Engineer: The target is human C2 domain-containing protein 3 (C2CD3): SSGLLDVGLRYRRSPRTAEGVLAARTVSISVQIIRACGLQAAAKALAEREPALQFSATVGVNASVTTHLSFLPQGEQRRTHPVACSFCPEFSHHVEFTCNLVTQHCSGEACFLAELLEFAEVIFAVYHENTKSASDIISIESCKEYLLGVVKVPTKELLIKRSGITGWY

The starting antibody Fv, numbered sequentially along each chain, is: VH: QVQLVQPGAEVKKPGTSVKLSCKASGYTFTDYYMHWVRQAPGQGLEWIGEINPSGGYTNYNQKFKGRATLTVDKSTSTAYMELSSLRSEDTAVYYCARVPYGYYIFGAFDIWGQGTLLTVSS VL: DIVMTQSPDSLAMSLGERVTLNCKASQSVSSYVSWYQQKPGQSPKLLIYKASNRATGVPDRFSGSGSATDFTLTISSVQAEDVADYHCQQYNNWPYTFGQGTKLEIK

Predicted complex (target, then binder):
């Protein structure tokens, strides 16, 4: 609630083949992560929560955004590059997820993608990525991500809105 | 302080159902997935399923297909797991555990409840 | 289902010794493995995620490594409070699965 993320989502069927026949078994979910703003409060809260970090919450954070679509495997998660020292980072990031119209869930039952989208969300997790340090524990700390905030966009609206979902969240 | 609080014990007869609760506090309930894992006496850990409290998305281990139901009550920050058609082999400690979003950590259980011992016997 | 196999099943160590616990996946899980410590009568506690990242508050003596199918948890200098069962878990694909555990005791 203390920051905003400017994102866009589109749901479209796969392009037609050279014969003009729609590729019946897949769709694309396009995700745009444009920018964030208002990260000052999240940075301050992180500095209070993690005093050992000793980063300057007054200069900005090294923000990155992880995009998660929970019915896709771990290898399908996406992350922006970090934008250093900013409370209003510009990401200009675009990713597409190719999804089967009929897929198998963990239960082993086949289901239509629309059924999954009814309850699913695209989750944008905004992180501060710790910068490198000269200390002997640098390799462990350099891999750490610190949560600044979470933005959740329900996917069921994609089934209804032709132009997709865009805006600040 | 982040906590997941579960009742200590439940006793049920075979063929009945149980609904186990998990009360979350100290964090924004809808910003984390909730998972359920069980541990039979002297045995390893077994994943039952997951729920996203925000939208209600669920995903279950096929072994529990048709018997387990995960729900949440967002107003009380409480997750529930219902298990039907109980049998003696369902005797186990049932844990709720949360999963944070993250590129590295999504799928790892960072906070666990203390567990509820479910005993299923005649 | 991906089977996670831990070795050894149990071991007894002297204080200060280096301990290596192994976990092998039946197919590649990339690096999506976590490790948990479960002291007697307690719930599991996260030690390591994504094969090598130490969770907040976990002592430096715990470290993890591995990828694909072979993973290790190392305790560089075993302390008395490290007596516990240790579990690996994969979260690459559903269902998430756990190893059978390794019991660590002090001689």
């Amino acid at each position: 609630s203390s920051g905003l993320l400017d994102v866009g989502l589109r749901y479209r069927r796969s392009p037609r083949t050279a014969e003009g026949v729609l590729a019946a078994r897949t769709v694309s979910i396009s995700v745009q992560i444009i920018r964030a703003c208002g990260l000052q409060a999240a940075a301050k809260a992180l500095a209070e929560r993690e005093p050992a970090l000793q980063f300057s919450a007054t200069v900005g954070v090294n923000a990155s955004v992880t995009t998660h679509l929970s019915f896709l495997p771990q290898g399908e998660q996406r992350r922006t590059h970090p934008v250093a020292c900013s409370f209003c980072p510009e990401f200009s990031h675009h990713v597409e997820f190719t999804c089967n119209l009929v897929t198998q869930h963990c239960s082993g039952e086949a289901c239509f993608l629309a059924e999954l989208l009814e309850f699913a969300e695209v989750i944008f997790a905004v992180y501060h990525e710790n910068t490198k340090s000269a200390s002997d524990i640098i390799s462990i700390e350099s891999c750490k991500e610190y949560l600044l905030g979470v933005v959740k966009v329900p996917t069921k609206e994609l089934l209804i809105k032709r132009s997709g979902i865009t805006g600040w969240y | 302080q982040v906590q997941l609080v579960q009742p200590g014990a439940e006793v049920k007869k075979p063929g009945t159902s149980v609904k186990l609760s998990c009360k979350a506090s100290g964090y924004t309930f809808t910003d984390y997935y909730m998972h359920w894992v069980r541990q039979a006496p002297g045995q390893g850990l077994e994943w039952i399923g997951e729920i996203n409290p925000s939208g209600g998305y669920t995903n279950y281990n096929q072994k529990f297909k048709g018997r387990a139901t995960l729900t949440v009550d967002k107003s009380t920050s409480t997750a529930y797991m219902e298990l039907s058609s109980l049998r003696s082999e369902d005797t186990a400690v049932y844990y709720c555990a949360r999963v944070p979003y993250g590129y590295y950590i999504f799928g790892a259980f960072d906070i666990w409840g203390q567990g509820t011992l479910l005993t299923v016997s005649s | 289902d991906i089977v996670m196999t831990q070795s050894p099943d149990s071991l007894a160590m002297s204080l200060g010794e280096r301990v290596t616990l192994n976990c092998k996946a039946s197919q590649s899980v990339s690096s999506y493995v976590s490790w948990y410590q479960q002291k007697p009568g307690q719930s599991p506690k996260l030690l390591i995620y994504k094969a090598s990242n130490r969770a907040t508050g976990v002592p430096d003596r715990f470290s993890g490594s591995g990828s694909a199918t072979d993973f290790t948890l190392t305790i560089s200098s075993v302390q008395a409070e490290d007596v516990a069962d240790y579990h690996c878990q994969q979260y690459n694909n559903w269902p998430y699965t756990f190893g059978q555990g390794t019991k660590l005791e002090i001689k």

Analyst: Every structure and binding outcome here is a computed prediction, not a measurement.

Engineer: What happens with heavy Y103Q, heavy F106Y and light K50G?

Analyst: Heavy Y103 rests against target T66, Q77 and R79, and heavy F106 against target H68; light K50 has no stable partner. Predicted binding is sharply reduced. No reliable binding arrangement emerges, perhaps because glutamine cannot replace the broad ring of heavy Y103.

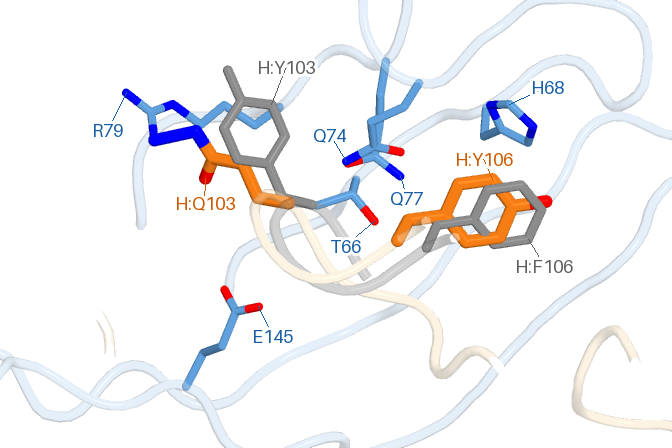
Heavy Y103Q and F106Y, old side chains gray and new orange, with target T66, H68, Q77 and R79 in blue. Only one of the repeated predictions is pictured each time, with dashes for its possible hydrogen bonds; the text goes by what most predictions agree on, which may be fewer bonds.

Engineer: And heavy Y32V, Y104W and F106N on the starting design?

Analyst: Heavy Y32 grazes target L147, heavy Y104 hydrogen-bonds to target R79 and E145, and heavy F106 meets target H68. The predicted loss is large. The modelled complex is too uncertain to reveal which replacement matters.

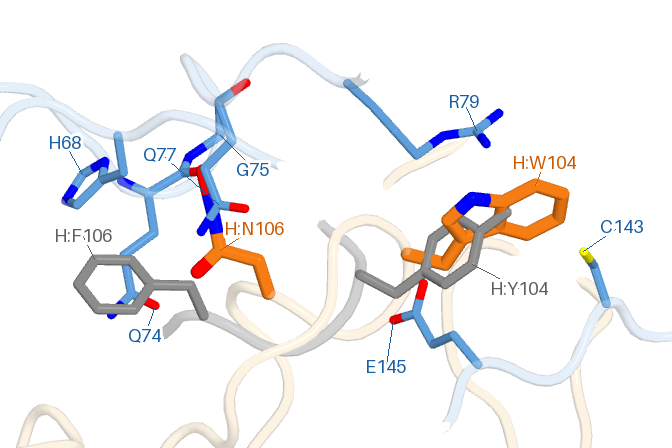
Heavy Y104W and F106N with target H68, Q74, R79 and E145.

Engineer: What about heavy F106S with light Y32H, T56Y and N92L?

Analyst: Heavy F106 and light Y32 contact target Q74, light T56 grazes target E50, and light N92 brushes target P73 and Q74. Predicted binding is essentially unchanged, so the start remains the working design. Heavy S106 and light H32 hydrogen-bond to the target backbone at Q74 and G75 respectively, while light Y56 covers target E141 through C143. These contacts may offset the lost phenylalanine ring.

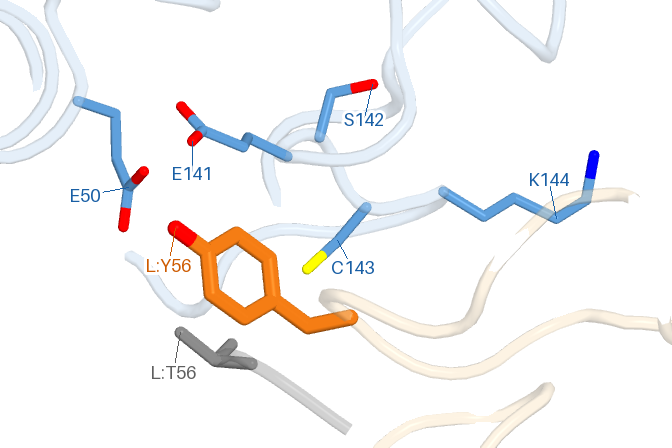
Light T56Y with target E50, E141, S142 and C143.

Engineer: How do heavy E50Q and I105L fare with light K50G and Y96R?

Analyst: Heavy I105 grazes target E145; the others make no lasting contact. Predicted affinity increases, and this becomes the working design. The antibody shifts, bringing heavy Y33 onto target E121 and I123, while light R96 only brushes target Q74. The replacements' own contacts do not explain the gain, which may be indirect.

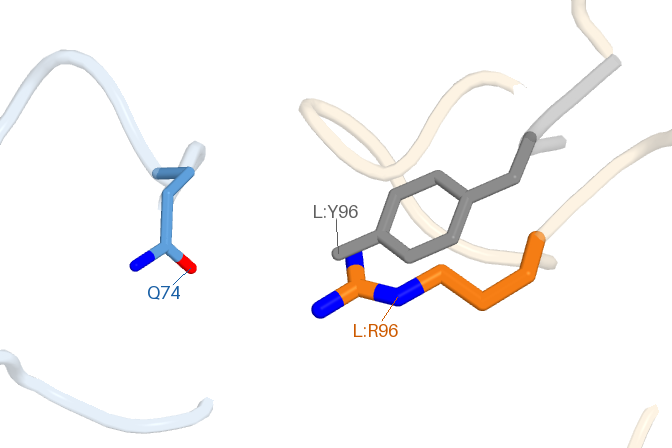
Light Y96R with target Q74.

Engineer: From there, what do light W94Y and R96W do?

Analyst: Light W94 lies against target F71 and C106 and bonds to the backbone of target S70; light R96 skims target Q74. Predicted affinity decreases steeply. In a shifted complex, light Y94 meets target P73 and C106, and light W96 meets target Q74. The smaller ring at 94 may cover this hydrophobic patch less well, or bulk at 96 may displace the loop.

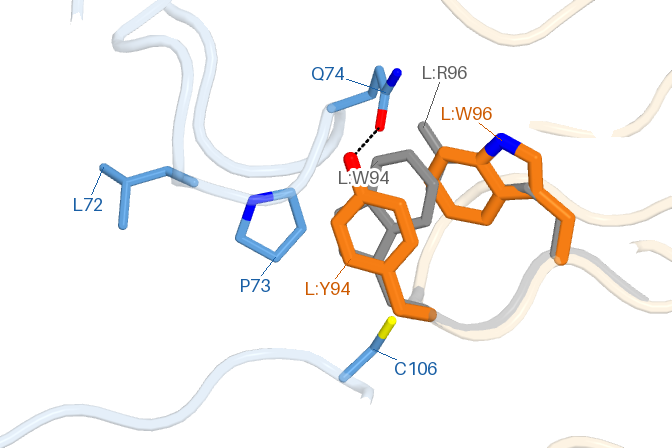
Light W94Y and R96W with target L72, P73, Q74 and C106, the old binder overlaid on the new pose.

Engineer: Suppose the step is heavy K65Q with light N92Y and R96Y.

Analyst: Heavy K65 now lacks a stable partner, light N92 bonds to the backbone of target Q74 and G75, and light R96 skims target Q74. There is a slight predicted gain, and all three carry forward. The antibody shifts again: heavy Q65 bonds to the backbone of target S107, and light Y92 rests on target G75, bonding backbone to backbone. Either may help; the restored light Y96 hardly reaches the target.

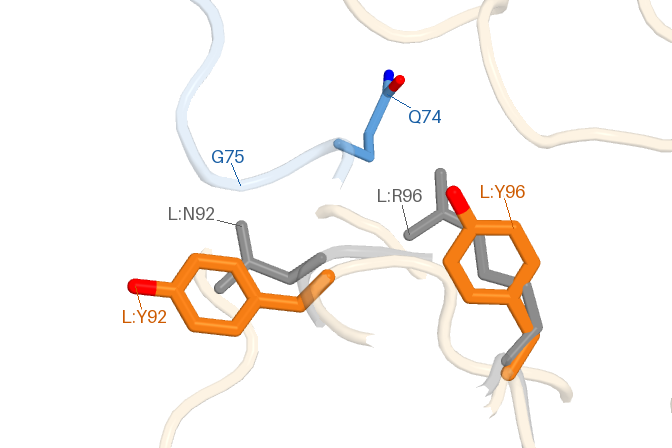
Light N92Y and R96Y with target Q74 and G75, the old binder overlaid on the new pose.

Engineer: What follows from heavy Q65K, heavy F106W and light Y92N?

Analyst: Heavy Q65 touches target S107, heavy F106 target H68 and Q74, and light Y92 target G75. Predicted binding is slightly reduced. The tryptophan also reaches target P73 and Q77, but that may not repay the packing lost at target S107 and G75.

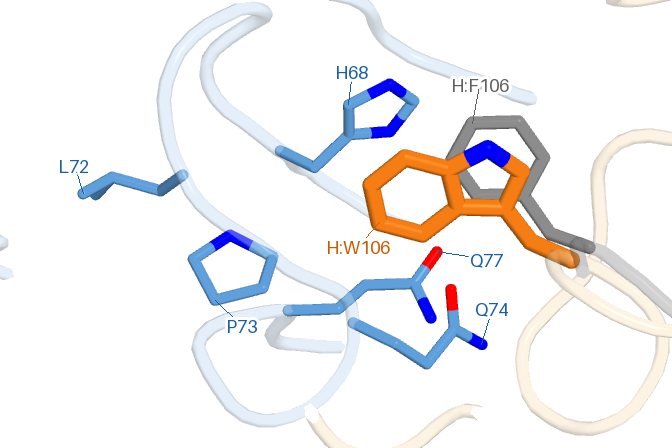
Heavy F106W with target H68, P73, Q74 and Q77.

Engineer: And heavy Q65K and light Y92N with heavy Q50Y instead?

Analyst: The same contacts at target S107 and G75 are involved, while heavy Q50 has no consistent partner. This brings a large predicted loss. Heavy Y50 bonds to the backbone of target S70, yet comparison with the previous step suggests its bulky ring fits poorly.

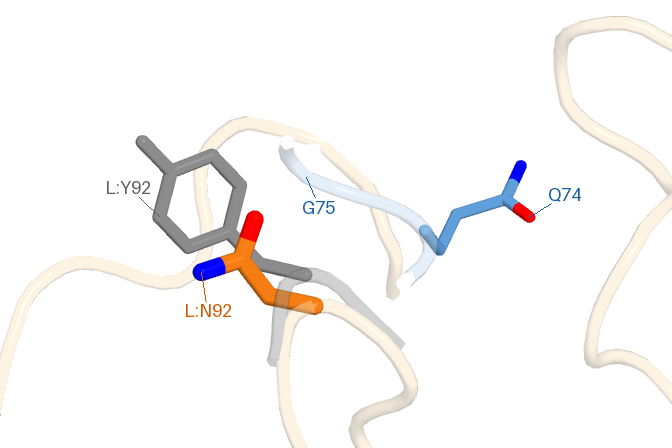
Light Y92N with target Q74 and G75.

Engineer: What about heavy Q50R, N59K and Y104R?

Analyst: Heavy Q50 has no regular contact, heavy N59 grazes target S70 and C106, and heavy Y104 bonds through its backbone to target E145. Predicted binding is greatly reduced. No dependable complex emerges, so trouble from three added positive charges is only a possibility.

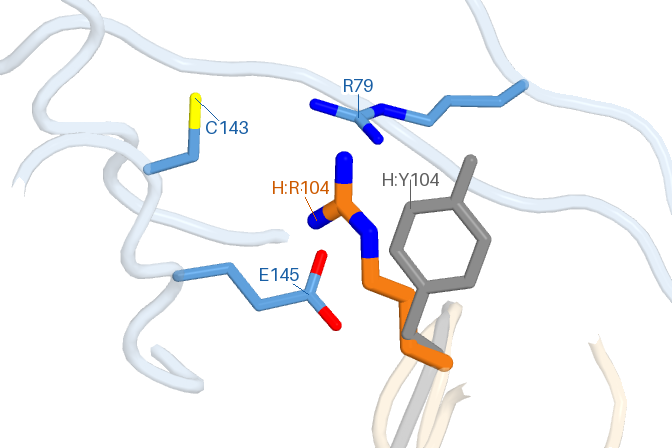
Heavy Y104R with target R79, C143 and E145.

Engineer: And heavy N59K and Y104R with light N53H?

Analyst: The heavy residues start as just described, and light N53 brushes target C143. Predicted affinity is about level, so the working design stays. Heavy R104 forms a salt bridge with target E129, light H53 rests on target C143, and heavy K59 finds no stable partner. Both heavy replacements are tolerated here, pointing to heavy Q50R as the likely problem before.

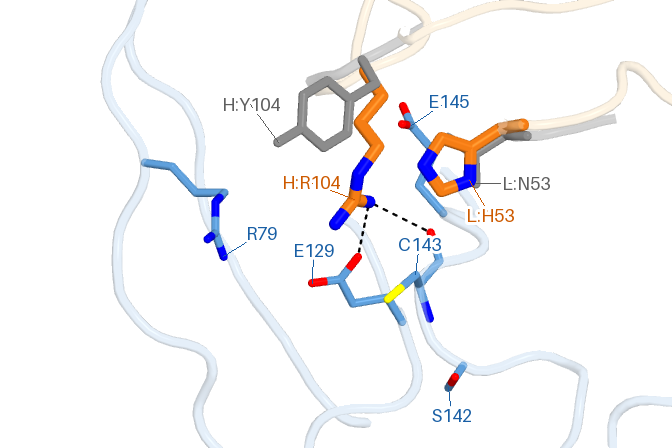
Heavy Y104R and light N53H with target E129, C143 and E145.

Engineer: What does pairing heavy Y57W with heavy Y104R do?

Analyst: Heavy Y57 lies against target S70 and F71; heavy Y104 has its backbone bond to target E145. Predicted binding is slightly improved, and both join the working design. Heavy W57 keeps that packing, bonds to the backbone of target S70 and extends to target L116, F119 and A120. Heavy R104 retains the backbone bond. Wider hydrophobic coverage by tryptophan is a plausible reason, though no step isolates it.

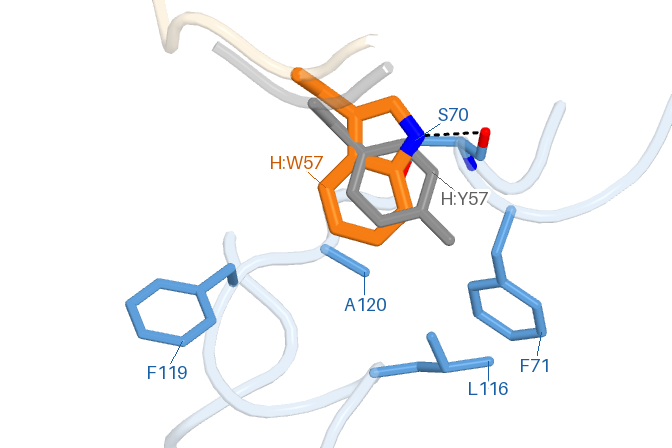
Heavy Y57W with target S70, F71, L116, F119 and A120.

Engineer: How about heavy Y33W, heavy N59K and light N53Y?

Analyst: Heavy Y33 skims target H68 and I123, heavy N59 grazes target S70 and C106, and light N53 bonds to the backbone of target C143. Predicted affinity decreases. Heavy W33 meets target S70, heavy K59 brushes target C106, and light Y53 moves to target S142 and K144. The larger rings may unsettle neighbouring contacts, as heavy S54 and Y101 lose hydrogen bonds to target K152.

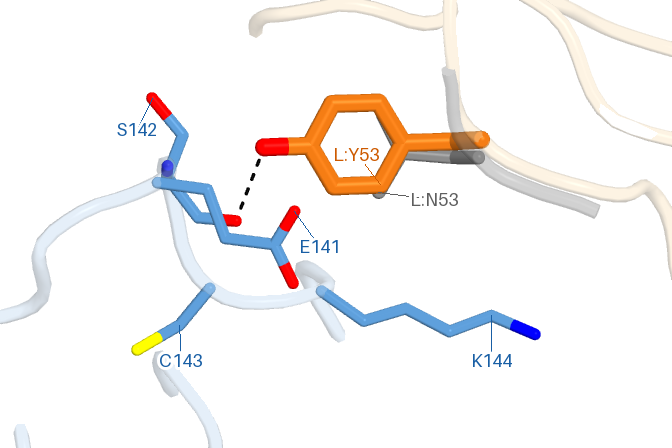
Light N53Y with target S142, C143 and K144.

Engineer: And heavy N59K alone?

Analyst: The asparagine only grazes target S70 and C106. Predicted binding is effectively unchanged, and the replacement is not kept. The lysine makes no lasting contact. The previous loss therefore probably comes from heavy Y33W, light N53Y or both.

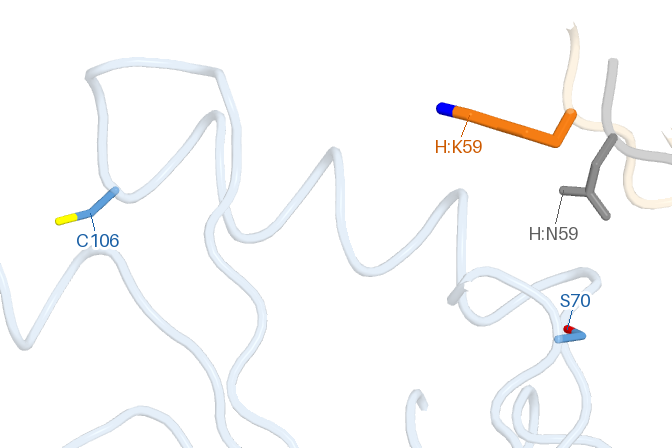
Heavy N59K with target S70 and C106.

Engineer: What happens with heavy N52Q, heavy F106Q and light W94I?

Analyst: Heavy N52 lightly contacts target E121, I123 and K152, heavy F106 rests on target H68 and Q74, and light W94 covers target F71 through P73. A large predicted loss follows. No trustworthy arrangement remains; removing two aromatic contacts together may be the cause.

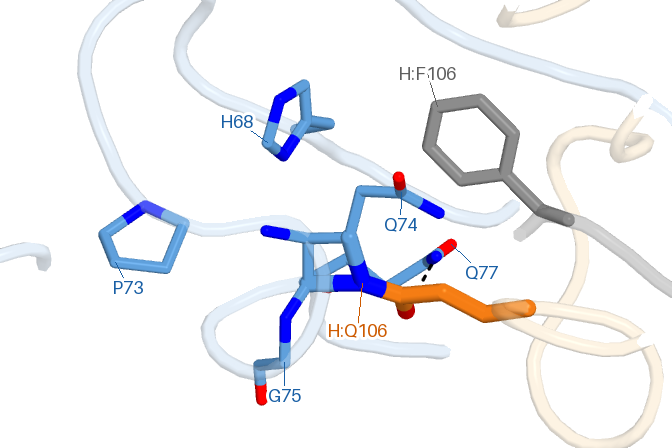
Heavy F106Q with target H68, P73, Q74 and Q77.

Engineer: Which design comes out best overall?

Analyst: The one carrying heavy E50Q, Y57W, K65Q, Y104R and I105L with light K50G and N92Y. Its predicted binding is greatly improved over the start, and its interface is confidently modelled: VH: QVQLVQPGAEVKKPGTSVKLSCKASGYTFTDYYMHWVRQAPGQGLEWIGQINPSGGWTNYNQKFQGRATLTVDKSTSTAYMELSSLRSEDTAVYYCARVPYGYRLFGAFDIWGQGTLLTVSS VL: DIVMTQSPDSLAMSLGERVTLNCKASQSVSSYVSWYQQKPGQSPKLLIYGASNRATGVPDRFSGSGSATDFTLTISSVQAEDVADYHCQQYYNWPYTFGQGTKLEIK

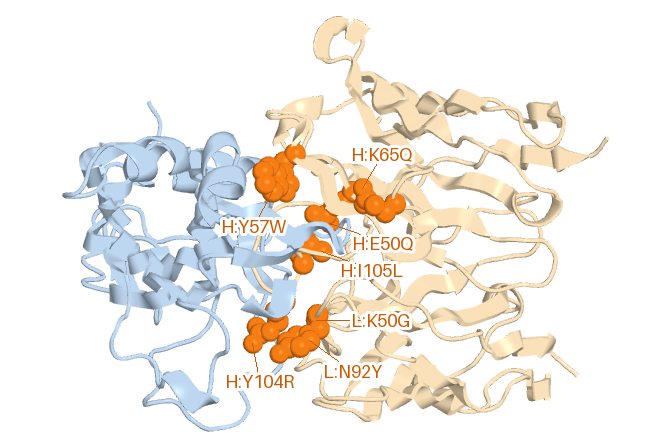
The final complex, target pale blue and binder pale orange, with side chains that differ from the start as orange spheres.

Engineer: What does this target want from a binder?

Analyst: The predictions favor aromatic coverage: heavy W57 on target F71, L116 and F119, light W94 on target F71 through P73, and light Y92 on target G75. Likewise, heavy Y101 covers target I123, L147 and V150, and heavy Y103 target T66, R79 and Y127. Heavy F106 suits target H68 and Q74, although serine is tolerated in one combination.

Around these, they favor neutral polar side chains: heavy S54 at target K152, heavy Q65 at target S107 and light N53 at target C143. The heavy backbone from 103 to 105 bonds to target E145, and 104 accepts tyrosine or arginine.

The cautions are inferred from combined replacements: avoid tyrosine or arginine at heavy 50, shrinking light W94 or heavy Y103, and enlarging heavy Y33 and light N53 together.